Single edits to an antibody Fv against ChaB

An arginine projected from a helix of the cation transport regulator ChaB, within reach of both chains of the starting antibody Fv. Around it lay a site of helices and loops, rich in charged side chains. The structures here were computed rather than measured, so every effect on binding is a prediction too.

Target sequence: MEATWMPHSEHGEIHDRAELPESVYAFPRQRKEPLTDATHVKNALARFDQVEGVSDADRDLAFANIKKAAAHYGVELHENNWRELGR

Starting Fv: VH: EVQLVQSGAEVKKPGESLKISCKGSGYTFTDYYIGWVRQMPGKGLEWMGDIFIFFDDQTYSEKFKVQVTISADKSISTAYLQWSSLKASDTAMYYCARMPNNPNDDLEGVIDYWGQGTLVTVSS VL: DIVMTQTPLSLSVTPGQPASISCRSSQSLYRSWMPNELHWYLQKPGQSPQLLIYKVSNRFSGVPDRFSGSGSGTDFTLKISRVEAEDVGVYYCSQSTYIPITFGQGTKVEIK

Folding the sequences together gives this model.
Amino acid sequence: MEATWMPHSEHGEIHDRAELPESVYAFPRQRKEPLTDATHVKNALARFDQVEGVSDADRDLAFANIKKAAAHYGVELHENNWRELGR
Amino acid sequence: EVQLVQSGAEVKKPGESLKISCKGSGYTFTDYYIGWVRQMPGKGLEWMGDIFIFFDDQTYSEKFKVQVTISADKSISTAYLQWSSLKASDTAMYYCARMPNNPNDDLEGVIDYWGQGTLVTVSS
Amino acid sequence: DIVMTQTPLSLSVTPGQPASISCRSSQSLYRSWMPNELHWYLQKPGQSPQLLIYKVSNRFSGVPDRFSGSGSGTDFTLKISRVEAEDVGVYYCSQSTYIPITFGQGTKVEIK
């Protein structure tokens, strides 16, 4: 799954949640799990299994987004797919 | 200076609705999670769920997710915990809790400040 | 859910003597992006809980250096080098490596 994530700094200064594009979220269509800094990436990983109303395909995209954001913010991530997070 | 001030004690009957509040001050309210922790009489602590204020992004413990709703009003720096239909087993002390989400400090995942608690009594 | 098991559940200590509380998790709390998210809280009689130690061994602001934490993986320890009257209350360990966040049963510390 090709990632859709982009750093929020590439969208200009953001003052309000409503101004954030879908590309800052792990789950862009659902606008869930924002990936706006290293701490949010860590929380998206920790809370990944708690996101409801999403398909396995949605989770594939979300994990690709998290991997891209983790690389950008310097968050260490060894898992290759989201099914490994529960272990 | 950081304060979490909760609404006062409640005495309710089974089947009634209830919404309790937690007002944060002395910090930028939208930059933090607010969590809710239950303590049943004479018992330990149970995390119920939390909300990241800026994103209005809730996470619930599976045990509580159909029983309560967590919400916030950013304009008045206040988070809420609410029940649509109380049960006698909901009798407990409820604490709100602040959880940092700042990449520049070492406190992510931690509860650094607690509210004073709201005692909810549901008489059968 | 991660079960946090504290021992002992009750501890009666002569003032000035050391105390030690164990916390064991049902699985390792180590993850590379969130290693050992294990915290200690103190609930003094009639009060809200307060943060004591975070991320295993870090004392929160204002916490005396007689409190120390250690451990990794599944086994963690809180030590009080010299118990004082103000240290009475219930001590809880908590993990936040996994959701849901979970707490130990609590250890009641009393002065005898």

Numbering ran sequentially along each chain. Each candidate carried one edit to the parent sequence, the best design at that point.

The interface with glycine in place of light-chain Ser32 was predicted to be less stable. Serine had rested against target Glu76, whereas the candidate could not be placed reliably on ChaB. Glycine may have both removed that contact and loosened CDR-L1. Serine stayed.

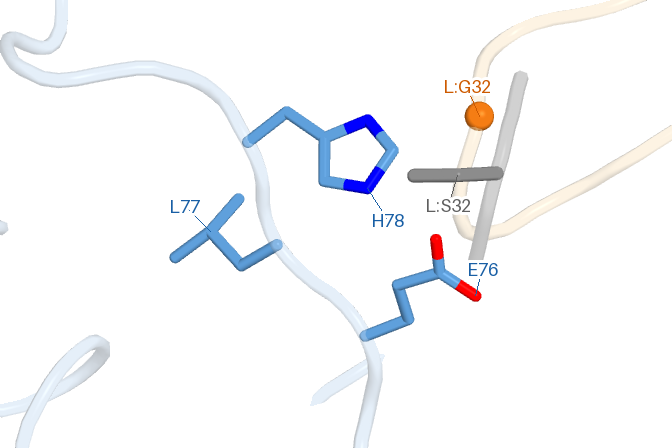
Light-chain Ser32 (gray) and its glycine replacement (orange), overlaid on the parent pose, with target Glu76, Leu77 and His78 (blue). Each close-up shows one of several predicted models, with close polar atoms joined by dashes; a bond that most other predictions lack is treated as absent in the text.

Predicted binding with tyrosine in place of heavy-chain Pro103: reduced. This CDR-H3 proline had lain against target Asp37 and Thr39, and the tyrosine gave no trustworthy pose. Its ring may have been too bulky, or the loop may have needed proline's rigidity. The edit was dropped.

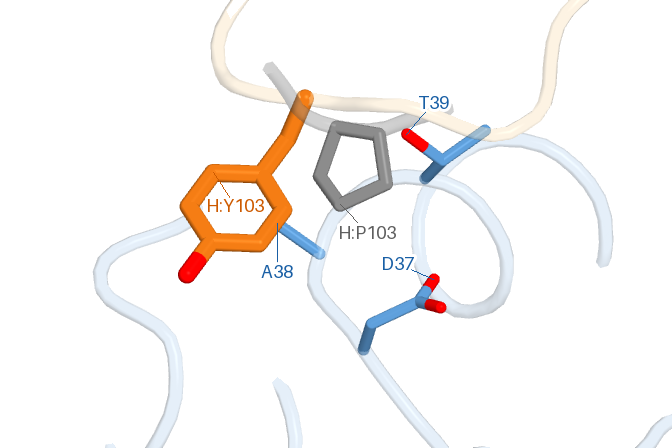
Tyrosine in place of heavy-chain Pro103, with target Asp37, Ala38 and Thr39.

Against the parent sequence, the candidate with aspartate in place of heavy-chain Phe52 won on predicted affinity. The CDR-H2 phenylalanine had packed against target His40, which aspartate only grazed. Nearby, heavy-chain Glu108 gained a hydrogen bond to target Thr39, while heavy-chain Asn101 lost its packing there. A small carboxylate may have suited the polar histidine better than a hydrophobic ring did. Asp52 was carried forward.

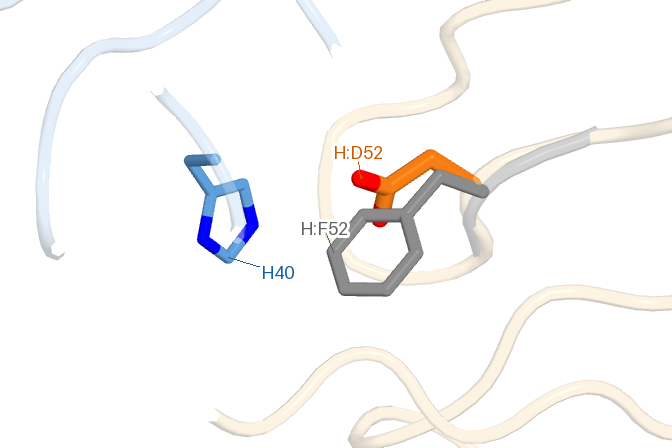
Aspartate in place of heavy-chain Phe52, with target His40.

Serine in place of heavy-chain Asn101 made for an essentially unchanged binder in the predictions. The CDR-H3 asparagine had hydrogen-bonded to target His40 and Asn43, while the shorter serine merely brushed target Asp37, Thr39 and His40. Those bonds perhaps offered little advantage over bonds to water. The parent sequence kept asparagine.

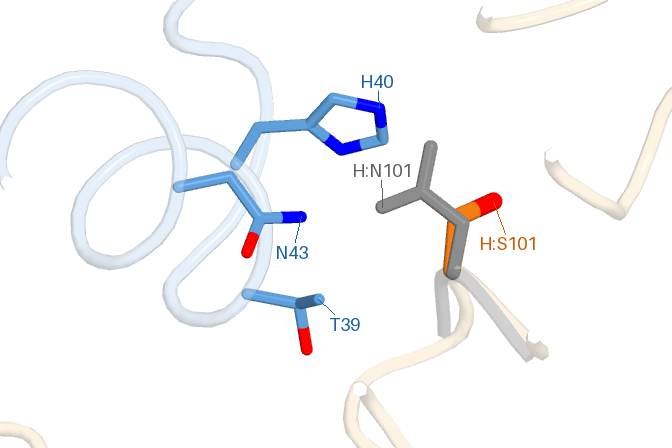
Serine in place of heavy-chain Asn101, with target Thr39, His40 and Asn43.

Next, glutamate in place of heavy-chain Asp57 was examined. Computed binding was enhanced by it. The CDR-H2 aspartate had formed a salt bridge with target Lys32 while sitting near the like charge of target Glu33. Glutamate gave up the bridge and remained near that charge, but hydrogen-bonded to the Glu33 backbone. The reach of its extra methylene plausibly accounted for the gain, although light-chain Ile99 also lost contact with target Ala46. Glu57 entered the parent sequence.

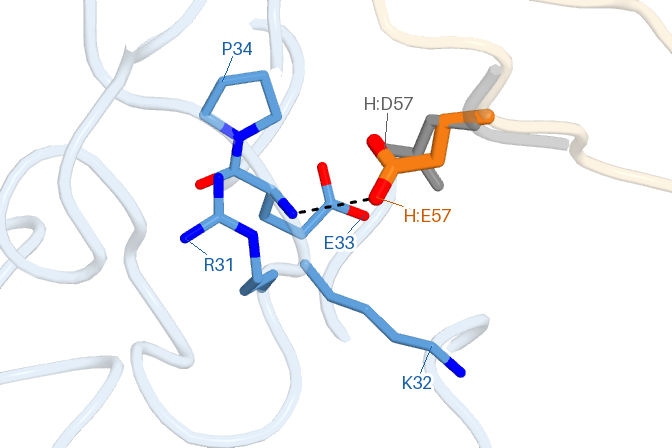
Glutamate in place of heavy-chain Asp57, with target Lys32, Glu33 and Pro34.

With alanine in place of heavy-chain Glu108, the binder's modelled hold on the target was about the same. The CDR-H3 glutamate had made a salt bridge to target Lys42 and a hydrogen bond to target Thr39, and alanine kept only a faint touch on the threonine. Heavy-chain Glu57 gained packing against target Lys32. That may have compensated, or the bridge may have barely repaid the cost of stripping water from its charges. Glu108 was retained.

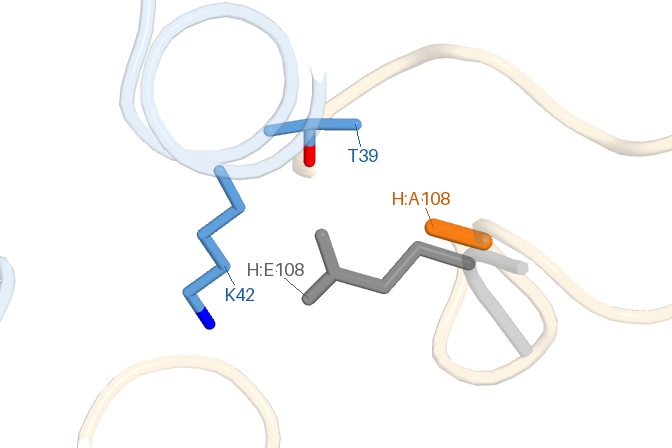
Alanine in place of heavy-chain Glu108, with target Thr39 and Lys42.

The interface with glycine in place of heavy-chain Asp52 was computed to be less stable. Aspartate's light touch on target His40 vanished, though heavy-chain Phe54 gained a backbone hydrogen bond to target Arg17. Since both phenylalanine and glycine trailed aspartate, removing bulk seemed an incomplete explanation for the earlier gain. The carboxylate probably contributed, or glycine left the loop too flexible. Asp52 stayed.

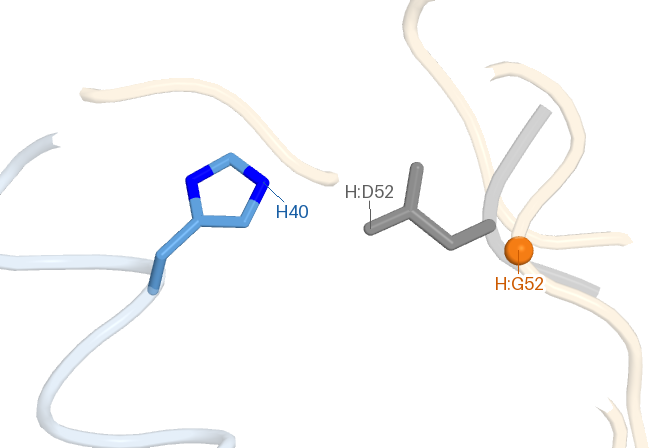
Glycine in place of heavy-chain Asp52, with target His40.

Predicted binding with tyrosine in place of heavy-chain Asp50: sharply reduced. This CDR-H2 aspartate had formed a salt bridge with target Arg47, the helical arginine between the two chains. No dependable pose emerged with tyrosine, which removed the countercharge and may also have crowded the arginine. The candidate was set aside.

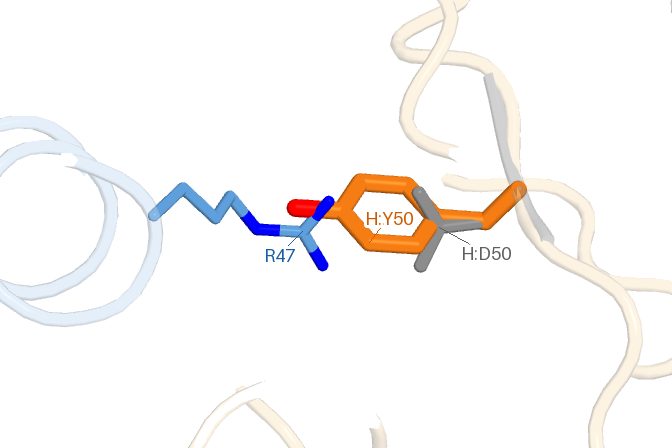
Tyrosine in place of heavy-chain Asp50, overlaid on the parent pose, with target Arg47.

Against the parent sequence, the candidate with isoleucine in place of heavy-chain Tyr33 came out ahead on expected affinity. The CDR-H1 tyrosine had hydrogen-bonded to target Asn43 and leaned on both Asn43 and Arg47. Isoleucine scarcely reached either, while heavy-chain Thr59 gained packing against the arginine. A smaller side chain may have let its neighbours settle, but the contacts did not clearly explain the gain. Ile33 was carried forward.

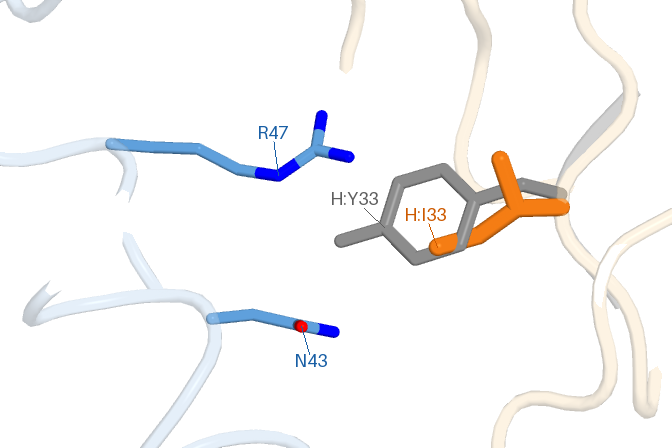
Isoleucine in place of heavy-chain Tyr33, with target Asn43 and Arg47.

Serine in place of light-chain Ile99 made for a worse predicted binder. The CDR-L3 isoleucine had covered target Ala46, Arg47 and Gln50. Serine still met Arg47, and both it and the backbone of heavy-chain Tyr60 hydrogen-bonded to Gln50. However, Ala46 lost its contact with this position and with light-chain Met34. The new polar bonds apparently could not replace nonpolar packing on the helix, and isoleucine stayed.

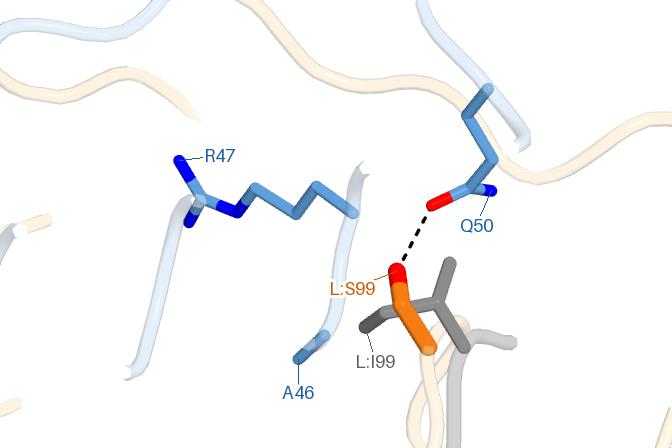
Serine in place of light-chain Ile99, with target Ala46, Arg47 and Gln50.

Phenylalanine in place of light-chain Ser32 was then examined. Modelled binding was largely unaffected by it. Serine had touched target Glu76 and hydrogen-bonded to its backbone, whereas the ring lay against target Glu76 and His78. Read alongside the glycine candidate, this suggested that having a side chain here mattered more than its identity. The parent sequence stood.

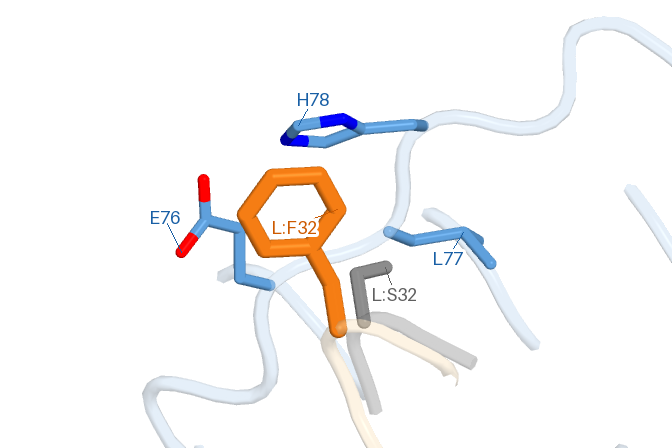
Phenylalanine in place of light-chain Ser32, with target Glu76, Leu77 and His78.

With tyrosine in place of heavy-chain Asp50, now alongside heavy-chain Ile33, the binder's predicted hold was far weaker. Target Arg47 again lost its salt-bridge partner, and the complex could not be modelled with confidence. Shrinking another neighbour of the arginine had not made tyrosine tolerable, so aspartate remained.

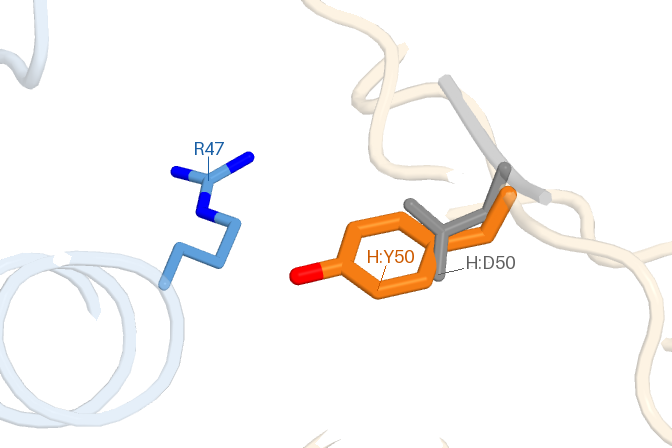
Tyrosine in place of heavy-chain Asp50, with target Arg47.

The interface with leucine in place of heavy-chain Phe55 was predicted to be much less stable. The CDR-H2 ring had nestled among target Leu20, Tyr25, Pro34 and His40. Of these, leucine kept only Pro34, and it made a backbone hydrogen bond to target Arg17. That arginine's salt bridge shifted from heavy-chain Asp56 to Glu57, and heavy-chain Asp52 lost the hydrogen bond it made to His40 in this parent sequence. New light-chain contacts with target Glu76 and His78 did not make up the loss. Leucine, though hydrophobic, seemed too small to span the patch, and was rejected.

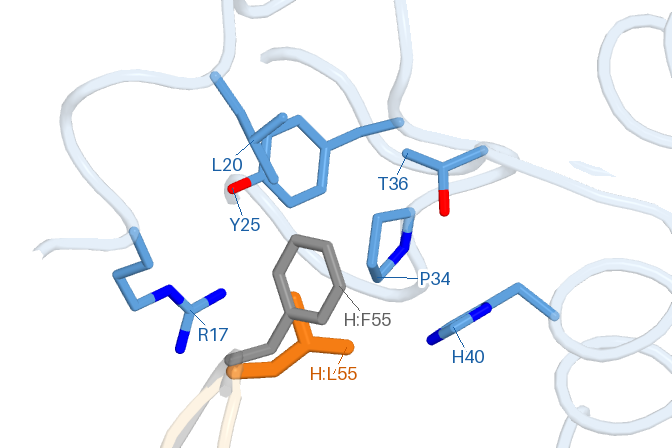
Leucine in place of heavy-chain Phe55, with target Arg17, Leu20, Tyr25, Pro34 and His40.

Computed binding with aspartate in place of heavy-chain Phe55: greatly reduced. Aspartate lost the ring's packing and only skimmed target Lys32, Glu33 and Pro34. Heavy-chain Phe54 picked up target Leu20 and Pro34, but the bond from heavy-chain Asp52 to target His40 disappeared again, as did the packing of heavy-chain Thr59 against target Arg47. Both replacements pointed to a need for a broad nonpolar ring. Phe55 was kept.

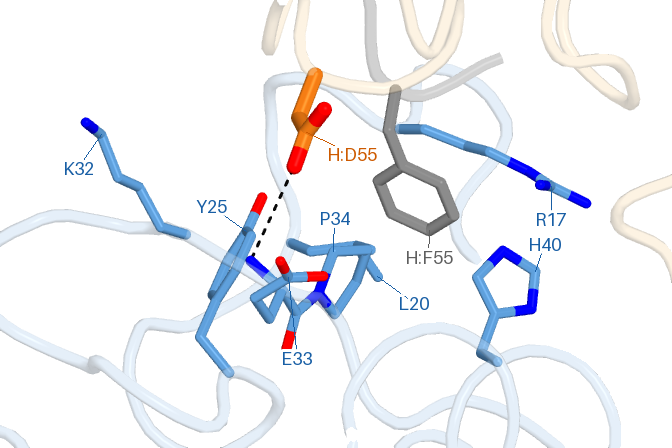
Aspartate in place of heavy-chain Phe55, with target Leu20, Tyr25, Lys32, Glu33, Pro34 and His40.

Against the parent sequence, the candidate with asparagine in place of heavy-chain Asp50 lost heavily on predicted affinity. Asparagine nearly matched aspartate in size but could not form the salt bridge to target Arg47, and its pose was uncertain. Loss of charge, more than added bulk, therefore seemed the likely cause here and with tyrosine. The edit was discarded.

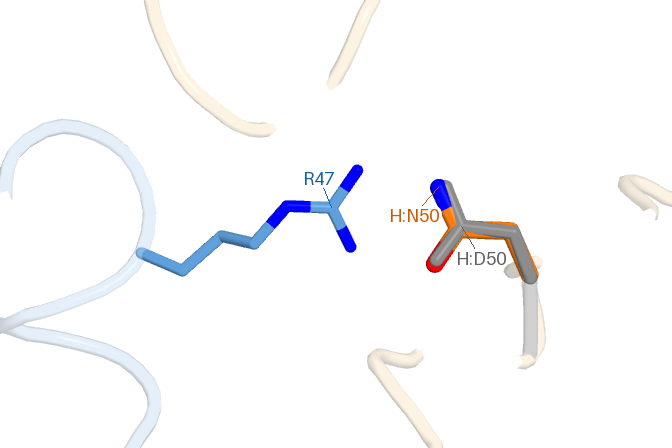
Asparagine in place of heavy-chain Asp50, overlaid on the parent pose, with target Arg47.

The best design overall carried heavy-chain Ile33, Asp52 and Glu57. It was predicted to bind far better than the starting Fv, through a confidently modelled interface.

Final Fv: VH: EVQLVQSGAEVKKPGESLKISCKGSGYTFTDYIIGWVRQMPGKGLEWMGDIDIFFDEQTYSEKFKVQVTISADKSISTAYLQWSSLKASDTAMYYCARMPNNPNDDLEGVIDYWGQGTLVTVSS VL: DIVMTQTPLSLSVTPGQPASISCRSSQSLYRSWMPNELHWYLQKPGQSPQLLIYKVSNRFSGVPDRFSGSGSGTDFTLKISRVEAEDVGVYYCSQSTYIPITFGQGTKVEIK

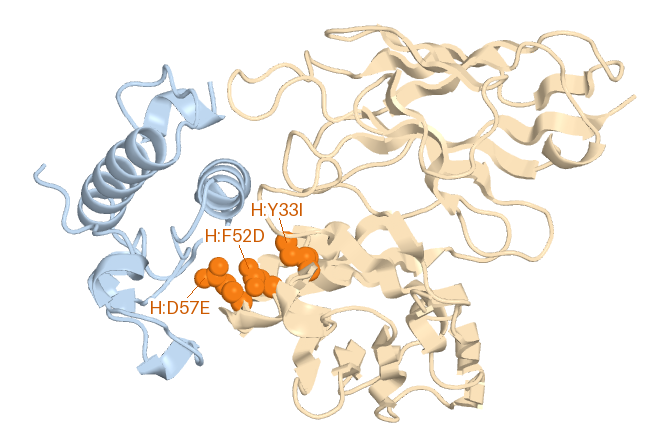
The final complex, with ChaB in pale blue, the Fv in pale orange and the side chains that differ from the start as orange spheres.

The predictions most strongly favored a negative charge at heavy-chain position 50, facing target Arg47, and an aromatic ring at heavy-chain position 55, among target Leu20, Tyr25, Pro34 and His40. Elsewhere on the heavy chain they preferred aspartate at 52 beside target His40, glutamate at 57 reaching the target Glu33 backbone, isoleucine over tyrosine at 33, and proline over tyrosine at 103. On the light chain they favored a nonpolar side chain at 99 and accepted either serine or phenylalanine at 32. Heavy-chain Asn101 and Glu108 each tolerated shortening despite their polar contacts. The predictions argued against neutralizing heavy-chain Asp50, shrinking heavy-chain Phe55, trading light-chain Ile99 for a small polar residue, or putting glycine at heavy-chain position 52 or light-chain position 32.